Nanobody variants against a Weissella DUF1828 domain-containing protein

The surface this nanobody covers on the DUF1828 domain-containing protein from Weissella spans a helix, several strands and the loops around them. The strands offer tyrosine rings, while the helix places a tyrosine and a leucine beside acidic side chains. All structures and outcomes here are computed, so higher or lower affinity refers to a prediction and never to a measurement.

Target sequence: MIDITQLENAWRSENGPKPRFEKMTADIVKIETSYLDVEGLPITLYVYEESSLFGSQLRISDGGYVTEDLALAEGRGELTRSELNDVKTQLKGTDVRLDKRDASLYMKTKFEDYDVDVVRLCETIQRLQQ

Starting nanobody sequence: DVQLVESGGGLVQAGGSLRLSCAASGFSSFTLYEYWGRQAPGKGREWVSGIRYSSGRTAYASSVKGRFTISRDNAKNTLYLQMNNLKPEDTALYYCARKIMWPGFTEYWGQGTQVTVSS

This is the structural model for those sequences.
């Protein structure tokens, strides 16, 4: 279970203005960042814990909004296989991954580095939307 | 026990209007995205319109843009599709779907409601 107060306190000012945090469920925190998407709206990400055999780890996810917006620009509800491969190619060399189950962009992170990874994911989203 | 139930379909003359409803129940997880899809006889499924739950951002397939309007009533947990200026090619089984965040990303859909547009 993620504590909003802990996330707020861990945000380092060198990574920009503190985001707005909102608990969406017991397990998911919404982070409304100061980064703007191609339409001028704040980039909003979702942070949640993911359990594994080696302990818990955080995921930062766009919830599928980027690939959904790309598909909507084409008048479709989802990207084609070829278009998903193009996104995956643009992600090579980054820590950002494409989740094949829902076409979301995500990063695995540690609590102590989550603020840096939020920024990295936002920057990657902005590049994909150019 | 999650459930999506569509209603409001029927037979209508070309140029007419219908309003579809999708009542949701049993969801305990965060909804990211809701949409309407349709399937005409002998055709694949076609995405029609979607709404991002958090921002309210809407989008439409080019074939329905300007004629259809998606909306939702949060208090009733109900998604709507207002369909105006209907055409025979809009004839299809219309279904709603909801994408939720937790656990993982899971998509649920209803059984659909039939819309038939006569010329």
């Amino acid at each position: 279970m993620i504590d909003i107060t802990q996330l707020e306190n861990a945000w380092r000012s060198e990574n920009g203005p503190k985001p707005r945090f909102e608990k969406m469920t017991a397990d998911i925190v919404k982070i409304e960042t100061s980064y703007l998407d191609v339409e001028g709206l704040p980039i909003t990400l979702y942070v949640y814990e993911e359990s594994s055999l080696f302990g818990s780890q955080l995921r930062i996810s766009d919830g599928g909004y980027v690939t959904e917006d790309l598909a909507l620009a084409e008048g479709r509800g989802e990207l084609t296989r070829s278009e998903l491969n193009d996104v995956k190619t643009q992600l090579k060399g980054t820590d950002v991954r494409l989740d094949k189950r829902d076409a979301s962009l995500y990063m695995k992170t540690k609590f102590e580095d989550y603020d840096v990874d939020v920024v990295r994911l936002c920057e990657t989203i902005q590049r994909l939307q150019q | 026990d999650v459930q999506l139930v569509e209603s409001g379909g029927g037979l209508v003359q070309a140029g007419g209007s219908l309003r579809l409803s999708c009542a949701a129940s049993g969801f305990s997880s965060f909804t990211l995205y809701e949409y309407w899809g349709r399937q005409a006889p002998g055709k694949g499924r076609e995405w029609v319109s979607g709404i991002r739950y958090s921002s309210g951002r809407t989008a439409y397939a080019s074939s329905v843009k300007g004629r259809f309007t998606i909306s939702r009533d949060n208090a009733k947990n109900t998604l709507y599709l207002q369909m105006n200026n209907l055409k025979p090619e809009d004839t299809a089984l219309y279904y709603c779907a909801r994408k939720i965040m937790w656990p993982g990303f899971t998509e649920y859909w209803g059984q659909g409601t039939q819309v038939t547009v006569s010329s």

At the start, the binder's Phe30, Leu32, Met101 and Trp102 cover the area around the target's strand residues Tyr46 and Tyr48. The binder's Tyr33, Trp47, Arg52, Arg57 and Ala59 face the helix. Each candidate is made from the incumbent, the best design so far, and compared with it.

The first candidate changes tyrosine 33 to phenylalanine in CDR1, with arginine 52 to tyrosine and arginine 57 to lysine in CDR2. Predicted affinity is about the same. A hydrogen bond and a salt bridge to target Glu68 give way to ring contacts, while Lys57 still pairs with target Glu39 and Asp69, though not Asp37. Gains and losses may cancel, and the start remains the incumbent.

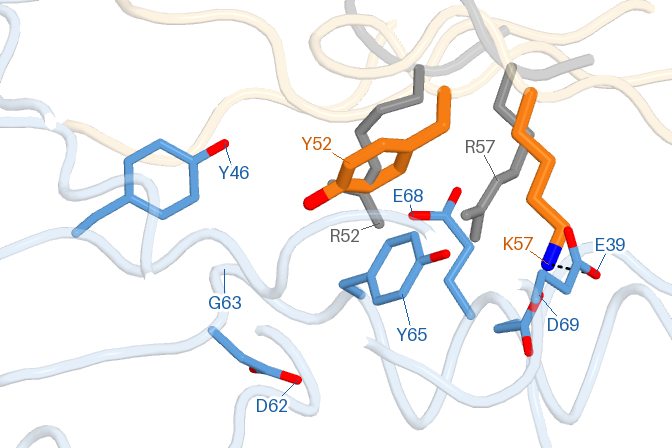
Arginine 57 to lysine and arginine 52 to tyrosine, with old side chains gray, new ones orange and target residues, including Glu39, Tyr65, Glu68 and Asp69, blue. Here and below, any dashes link polar atoms that lie close in one sampled model; the description keeps to bonds found in a majority of the models.

Changing leucine 32 to isoleucine in CDR1 leaves predicted affinity essentially unchanged. The side chain stays against target Gly63 but leaves Tyr46, a contact that seems dispensable here. The edit is not kept.

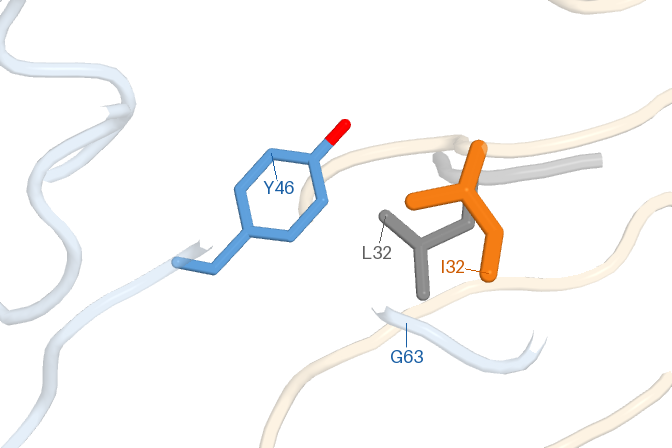
Leucine 32 to isoleucine, beside target Tyr46 and Gly63.

With arginine 57 to tyrosine, predicted affinity is again similar, and the incumbent stays. Arginine forms salt bridges with target Asp37, Glu39 and Asp69, which a neutral ring cannot do. The tyrosine's placement is uncertain, so contacts do not explain the tolerance.

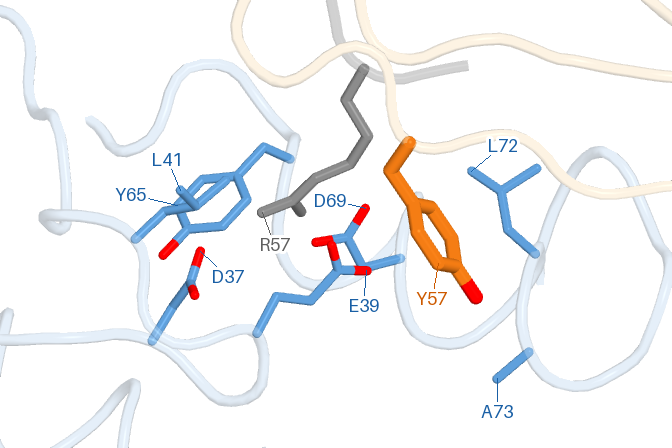
Arginine 57 to tyrosine, near target Asp37, Glu39 and Asp69.

Arginine 52 to phenylalanine makes no clear difference to predicted affinity. The salt bridge to target Glu68 disappears, and the ring lies against Tyr65, Glu68 and Leu72 on the target helix. Added nonpolar contact may offset the lost charge pair. The edit is set aside.

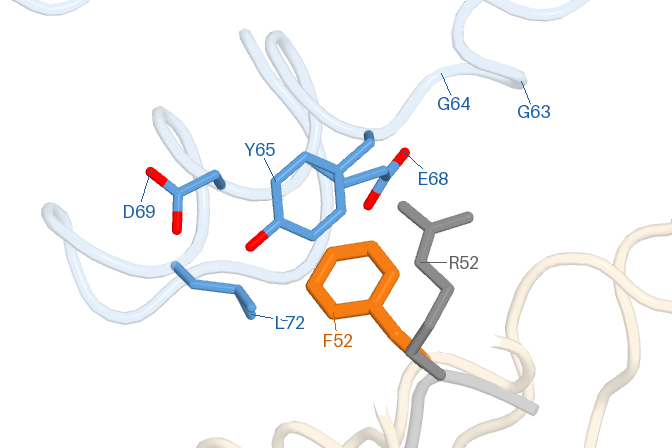
Arginine 52 to phenylalanine, with target Tyr65, Glu68 and Leu72.

In CDR3, phenylalanine 105 to asparagine leaves predicted affinity about level. The ring touches target Gly63, Asp102 and Ser104, whereas the smaller amide keeps only Asp102 and hydrogen bonds to it. Elsewhere, binder Phe30 reaches target Ile28, and binder Arg57 hydrogen bonds to target Tyr65. The trade appears even, and the incumbent stands.

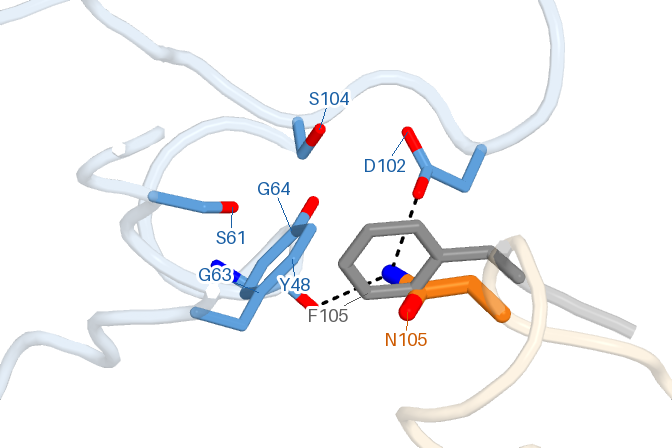
Phenylalanine 105 to asparagine, near target Gly63, Asp102 and Ser104.

The next candidate pairs tyrosine 33 to phenylalanine with arginine 52 to leucine. Predicted affinity is higher, and it becomes the incumbent. Both positions give up polar bonds to target Glu68. Leu52 fits against the target's Tyr65, Glu68, Asp69 and Leu72, and Phe33 against its Glu68, Leu72 and Gly77. The binder shifts, loosening some contacts around the strands, and its Lys99 hydrogen bonds to the backbone of target Gly77. Broader nonpolar coverage of the helix is a plausible cause, but neither edit can be credited alone.

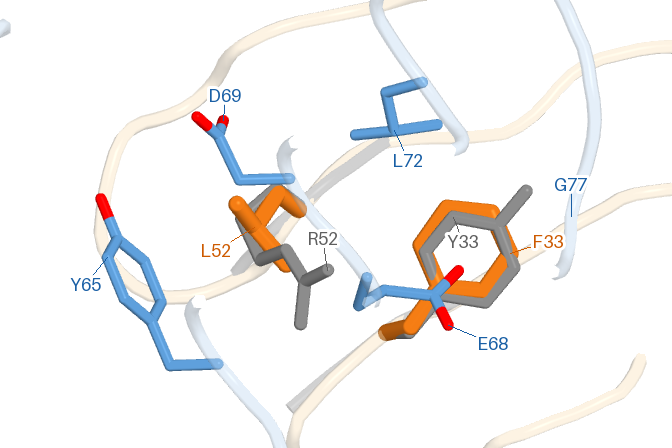
Arginine 52 to leucine and tyrosine 33 to phenylalanine, with the old binder laid onto the new pose beside target Tyr65, Glu68, Asp69, Leu72 and Gly77.

Phenylalanine 105 to valine gives higher predicted affinity and is carried forward. In the shifted pose the ring touches only target Asp102. Valine touches both Gly63 and Asp102 and adds a backbone hydrogen bond to the latter, while binder Leu32 and Met101 regain target Tyr46 and Ile28, respectively. A compact nonpolar side chain may let CDR3 settle more closely.

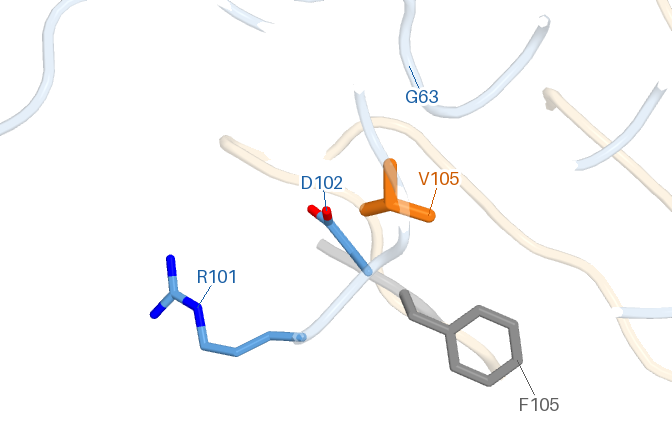
Phenylalanine 105 to valine, with target Gly63, Arg101 and Asp102.

After arginine 57 to glutamine, predicted affinity is lower. Salt bridges to target Glu39 and Asp69 are replaced by a hydrogen bond and contact with Glu39 alone. In this incumbent, a neutral amide seems a poor substitute for a positive charge between acids, so arginine stays.

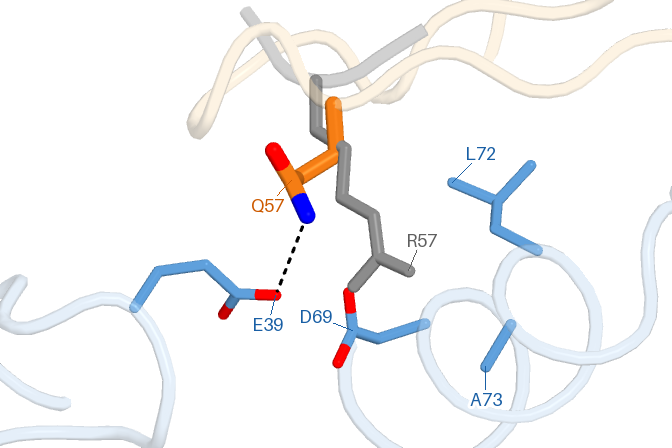
Arginine 57 to glutamine, near target Glu39 and Asp69.

Serine 54 to tyrosine and alanine 59 to threonine in CDR2 come together with proline 103 to glycine in CDR3. The candidate has lower predicted affinity and is dropped. Position 54 only grazes the target either way, and Thr59 keeps alanine's contact with target Leu72. Gly103 largely loses proline's contact with target Ile28 and Tyr48. That loss, or a more flexible loop, could be responsible, though the edits are not separated.

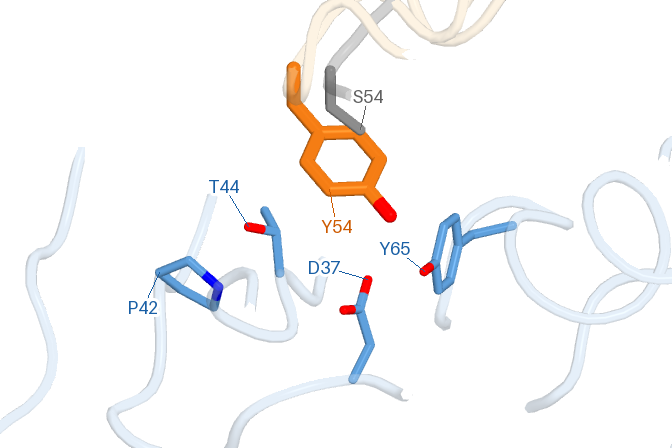
Serine 54 to tyrosine, with target Pro42, Thr44 and Tyr65.

Phenylalanine 33 to histidine yields higher predicted affinity and a new incumbent. Histidine keeps a ring against target Glu68, adds a hydrogen bond to it, and trades target Leu72 for Gly77. A ring that can donate a hydrogen bond plausibly suits this acid, although neighbors also rearrange, with binder Leu32 moving from target Tyr46 and Gly63 to Gly64 and Tyr65.

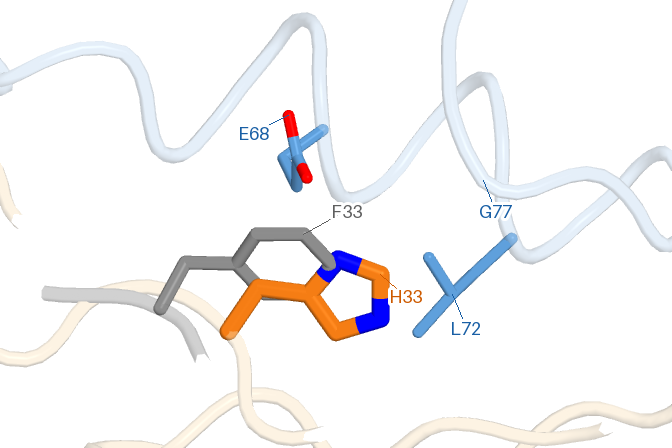
Phenylalanine 33 to histidine, beside target Glu68, Leu72 and Gly77.

Combining leucine 52 to phenylalanine with methionine 101 to phenylalanine in CDR3 makes predicted affinity far lower. Phe52 loses leucine's contacts with target Tyr65 and Asp69. Phe101 adds target Ile28, Tyr48 and Ser61 to the Tyr46 and Gly63 that methionine touches, and the binder shifts. The rigid rings may prevent a good fit to helix and strands at once, so touching more residues is no guarantee of a gain. Neither edit is kept.

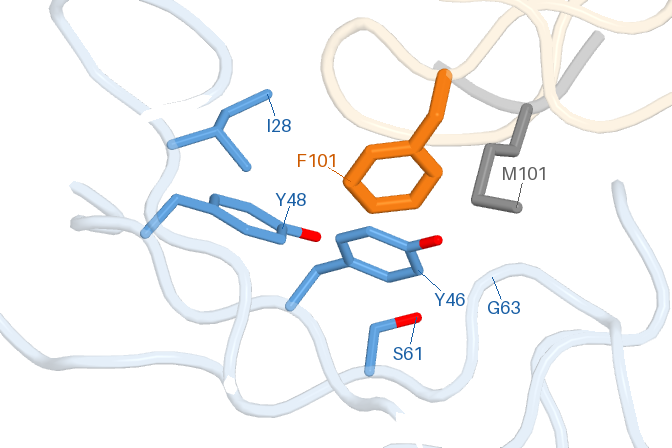
Methionine 101 to phenylalanine, among target Ile28, Tyr46, Tyr48 and Ser61.

Another candidate carries serine 29 to methionine and phenylalanine 30 to methionine in CDR1, plus arginine 57 to asparagine. Its predicted affinity is much lower, and the incumbent holds. Ser29 brushes target Met24, while Met29 finds no stable partner. Met30 keeps target Met24 but exchanges Thr25 and Ile28 for Tyr46. Asn57 makes hydrogen bonds to target Glu39 and Asp69 in place of salt bridges. The lost charge echoes the glutamine result, but the CDR1 edits may contribute.

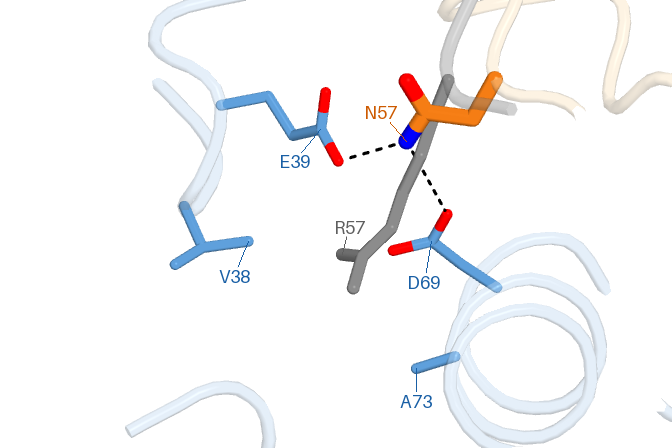
Arginine 57 to asparagine, near target Glu39, Asp69 and Ala73.

Lysine 99 to phenylalanine, in CDR3, sends predicted affinity far lower. Lysine lies along target Glu68 and forms a salt bridge with it, whereas the ring cannot be placed reliably. Removing the acid's charged partner is a likely cost, and lysine is retained.

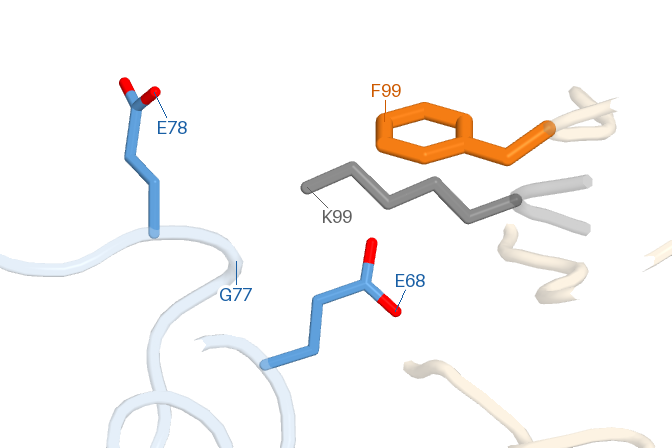
Lysine 99 to phenylalanine, with target Glu68, Gly77 and Glu78.

Leucine 32 to isoleucine, histidine 33 to tyrosine and, in CDR3, tryptophan 102 to glycine are made together. Predicted affinity is far higher, and all three pass into the incumbent. Position 32 moves from target Gly64, Tyr65 and Glu68 to Tyr46 and Gly63. Tyr33 rests against target Glu68 and Leu72 without histidine's hydrogen bond. Gly102 gives up tryptophan's contacts with target Tyr46, Tyr48 and Gly63 and only skims Ile28. Meanwhile, binder Ser28 forms backbone-to-backbone hydrogen bonds with target Thr25 and Ala26. Removing the bulky ring may let CDR1 reach that loop, but no edit is isolated in this setting.

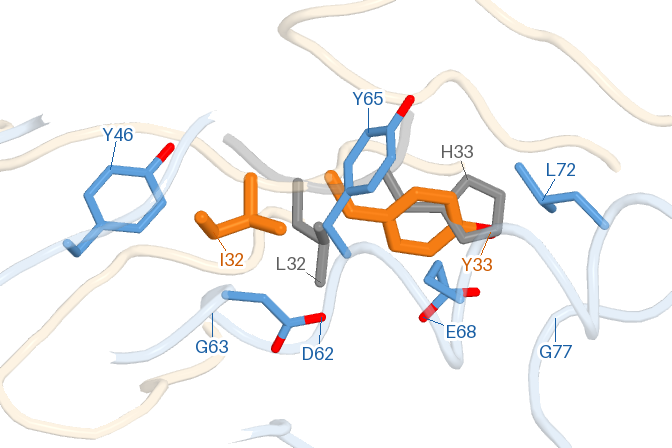
Leucine 32 to isoleucine and histidine 33 to tyrosine, with target Tyr46, Gly63, Glu68 and Leu72.

Arginine 57 to tyrosine, made on this incumbent, gives far lower predicted affinity and is discarded. The ring leans on target Leu72, leaving Glu39 and Asp69 without their salt bridges, and binder Ser28 loses its backbone bonds. The same edit is neutral in the starting design, so its cost appears to depend on the rest of the interface.

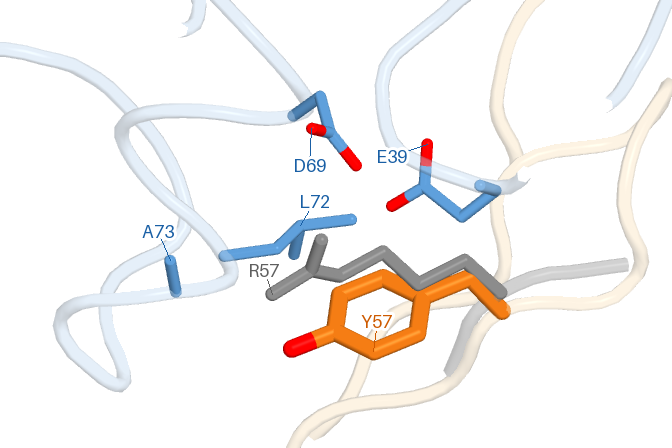
Arginine 57 to tyrosine, near target Glu39, Asp69, Leu72 and Ala73.

With phenylalanine 30 to histidine, arginine 57 to isoleucine and glycine 102 to phenylalanine, predicted affinity is lower, and the incumbent is unchanged. Phe30 spans the target's Glu22, Lys23, Met24, Lys30 and Tyr46, while His30 reaches only its Met24 and Thr25. Ile57 touches target Glu39 without a salt bridge, and Phe102, like glycine, hardly meets target Ile28. Binder Ser28 again loses its backbone bonds. Any of these changes could contribute.

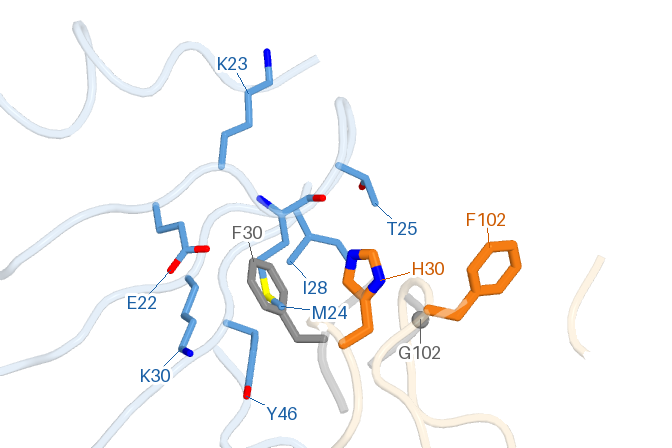
Phenylalanine 30 to histidine and glycine 102 to phenylalanine, with target Met24, Thr25, Ile28 and Tyr46.

The best design overall differs from the start by leucine 32 to isoleucine, arginine 52 to leucine, tryptophan 102 to glycine and phenylalanine 105 to valine. Its predicted affinity is far higher than the start's, and its interface is modelled with confidence.

Final nanobody sequence: DVQLVESGGGLVQAGGSLRLSCAASGFSSFTIYEYWGRQAPGKGREWVSGILYSSGRTAYASSVKGRFTISRDNAKNTLYLQMNNLKPEDTALYYCARKIMGPGVTEYWGQGTQVTVSS

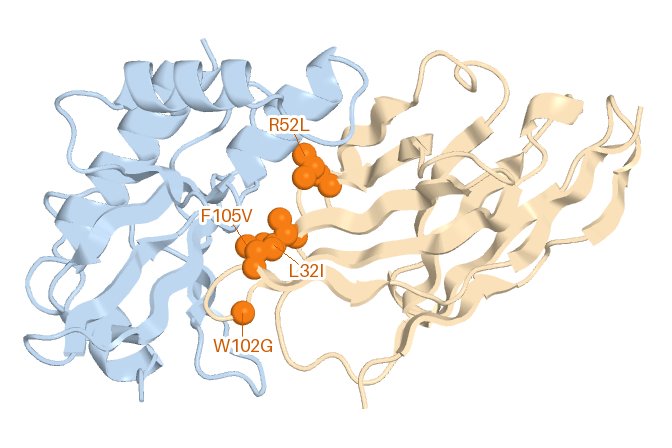
The whole final complex, with the target pale blue, the binder pale orange and side chains that differ from the start as orange spheres.

Against this target, the predictions favor nonpolar cover for the helix, flanked by positive charges. The binder's Leu52, Trp47 and Ala59 gather around target Leu72, and position 33 holds a ring against target Glu68, with histidine or tyrosine favored depending on its neighbors. Binder Arg57 pairs with target Glu39 and Asp69, and binder Lys99 with target Glu68.

Across the strands and loops, the favored binder has an aromatic Phe30, nonpolar Ile32, Met101 and Pro103, and a compact Val105. It needs no large side chain at 102, and its Ser28 backbone bonds to the target's loop. The predictions argue against removing the charge at 57 or 99 in the improved designs. Less certainly, since these edits come in groups, they also argue against replacing Phe30 or Pro103, or placing phenylalanines at both 52 and 101.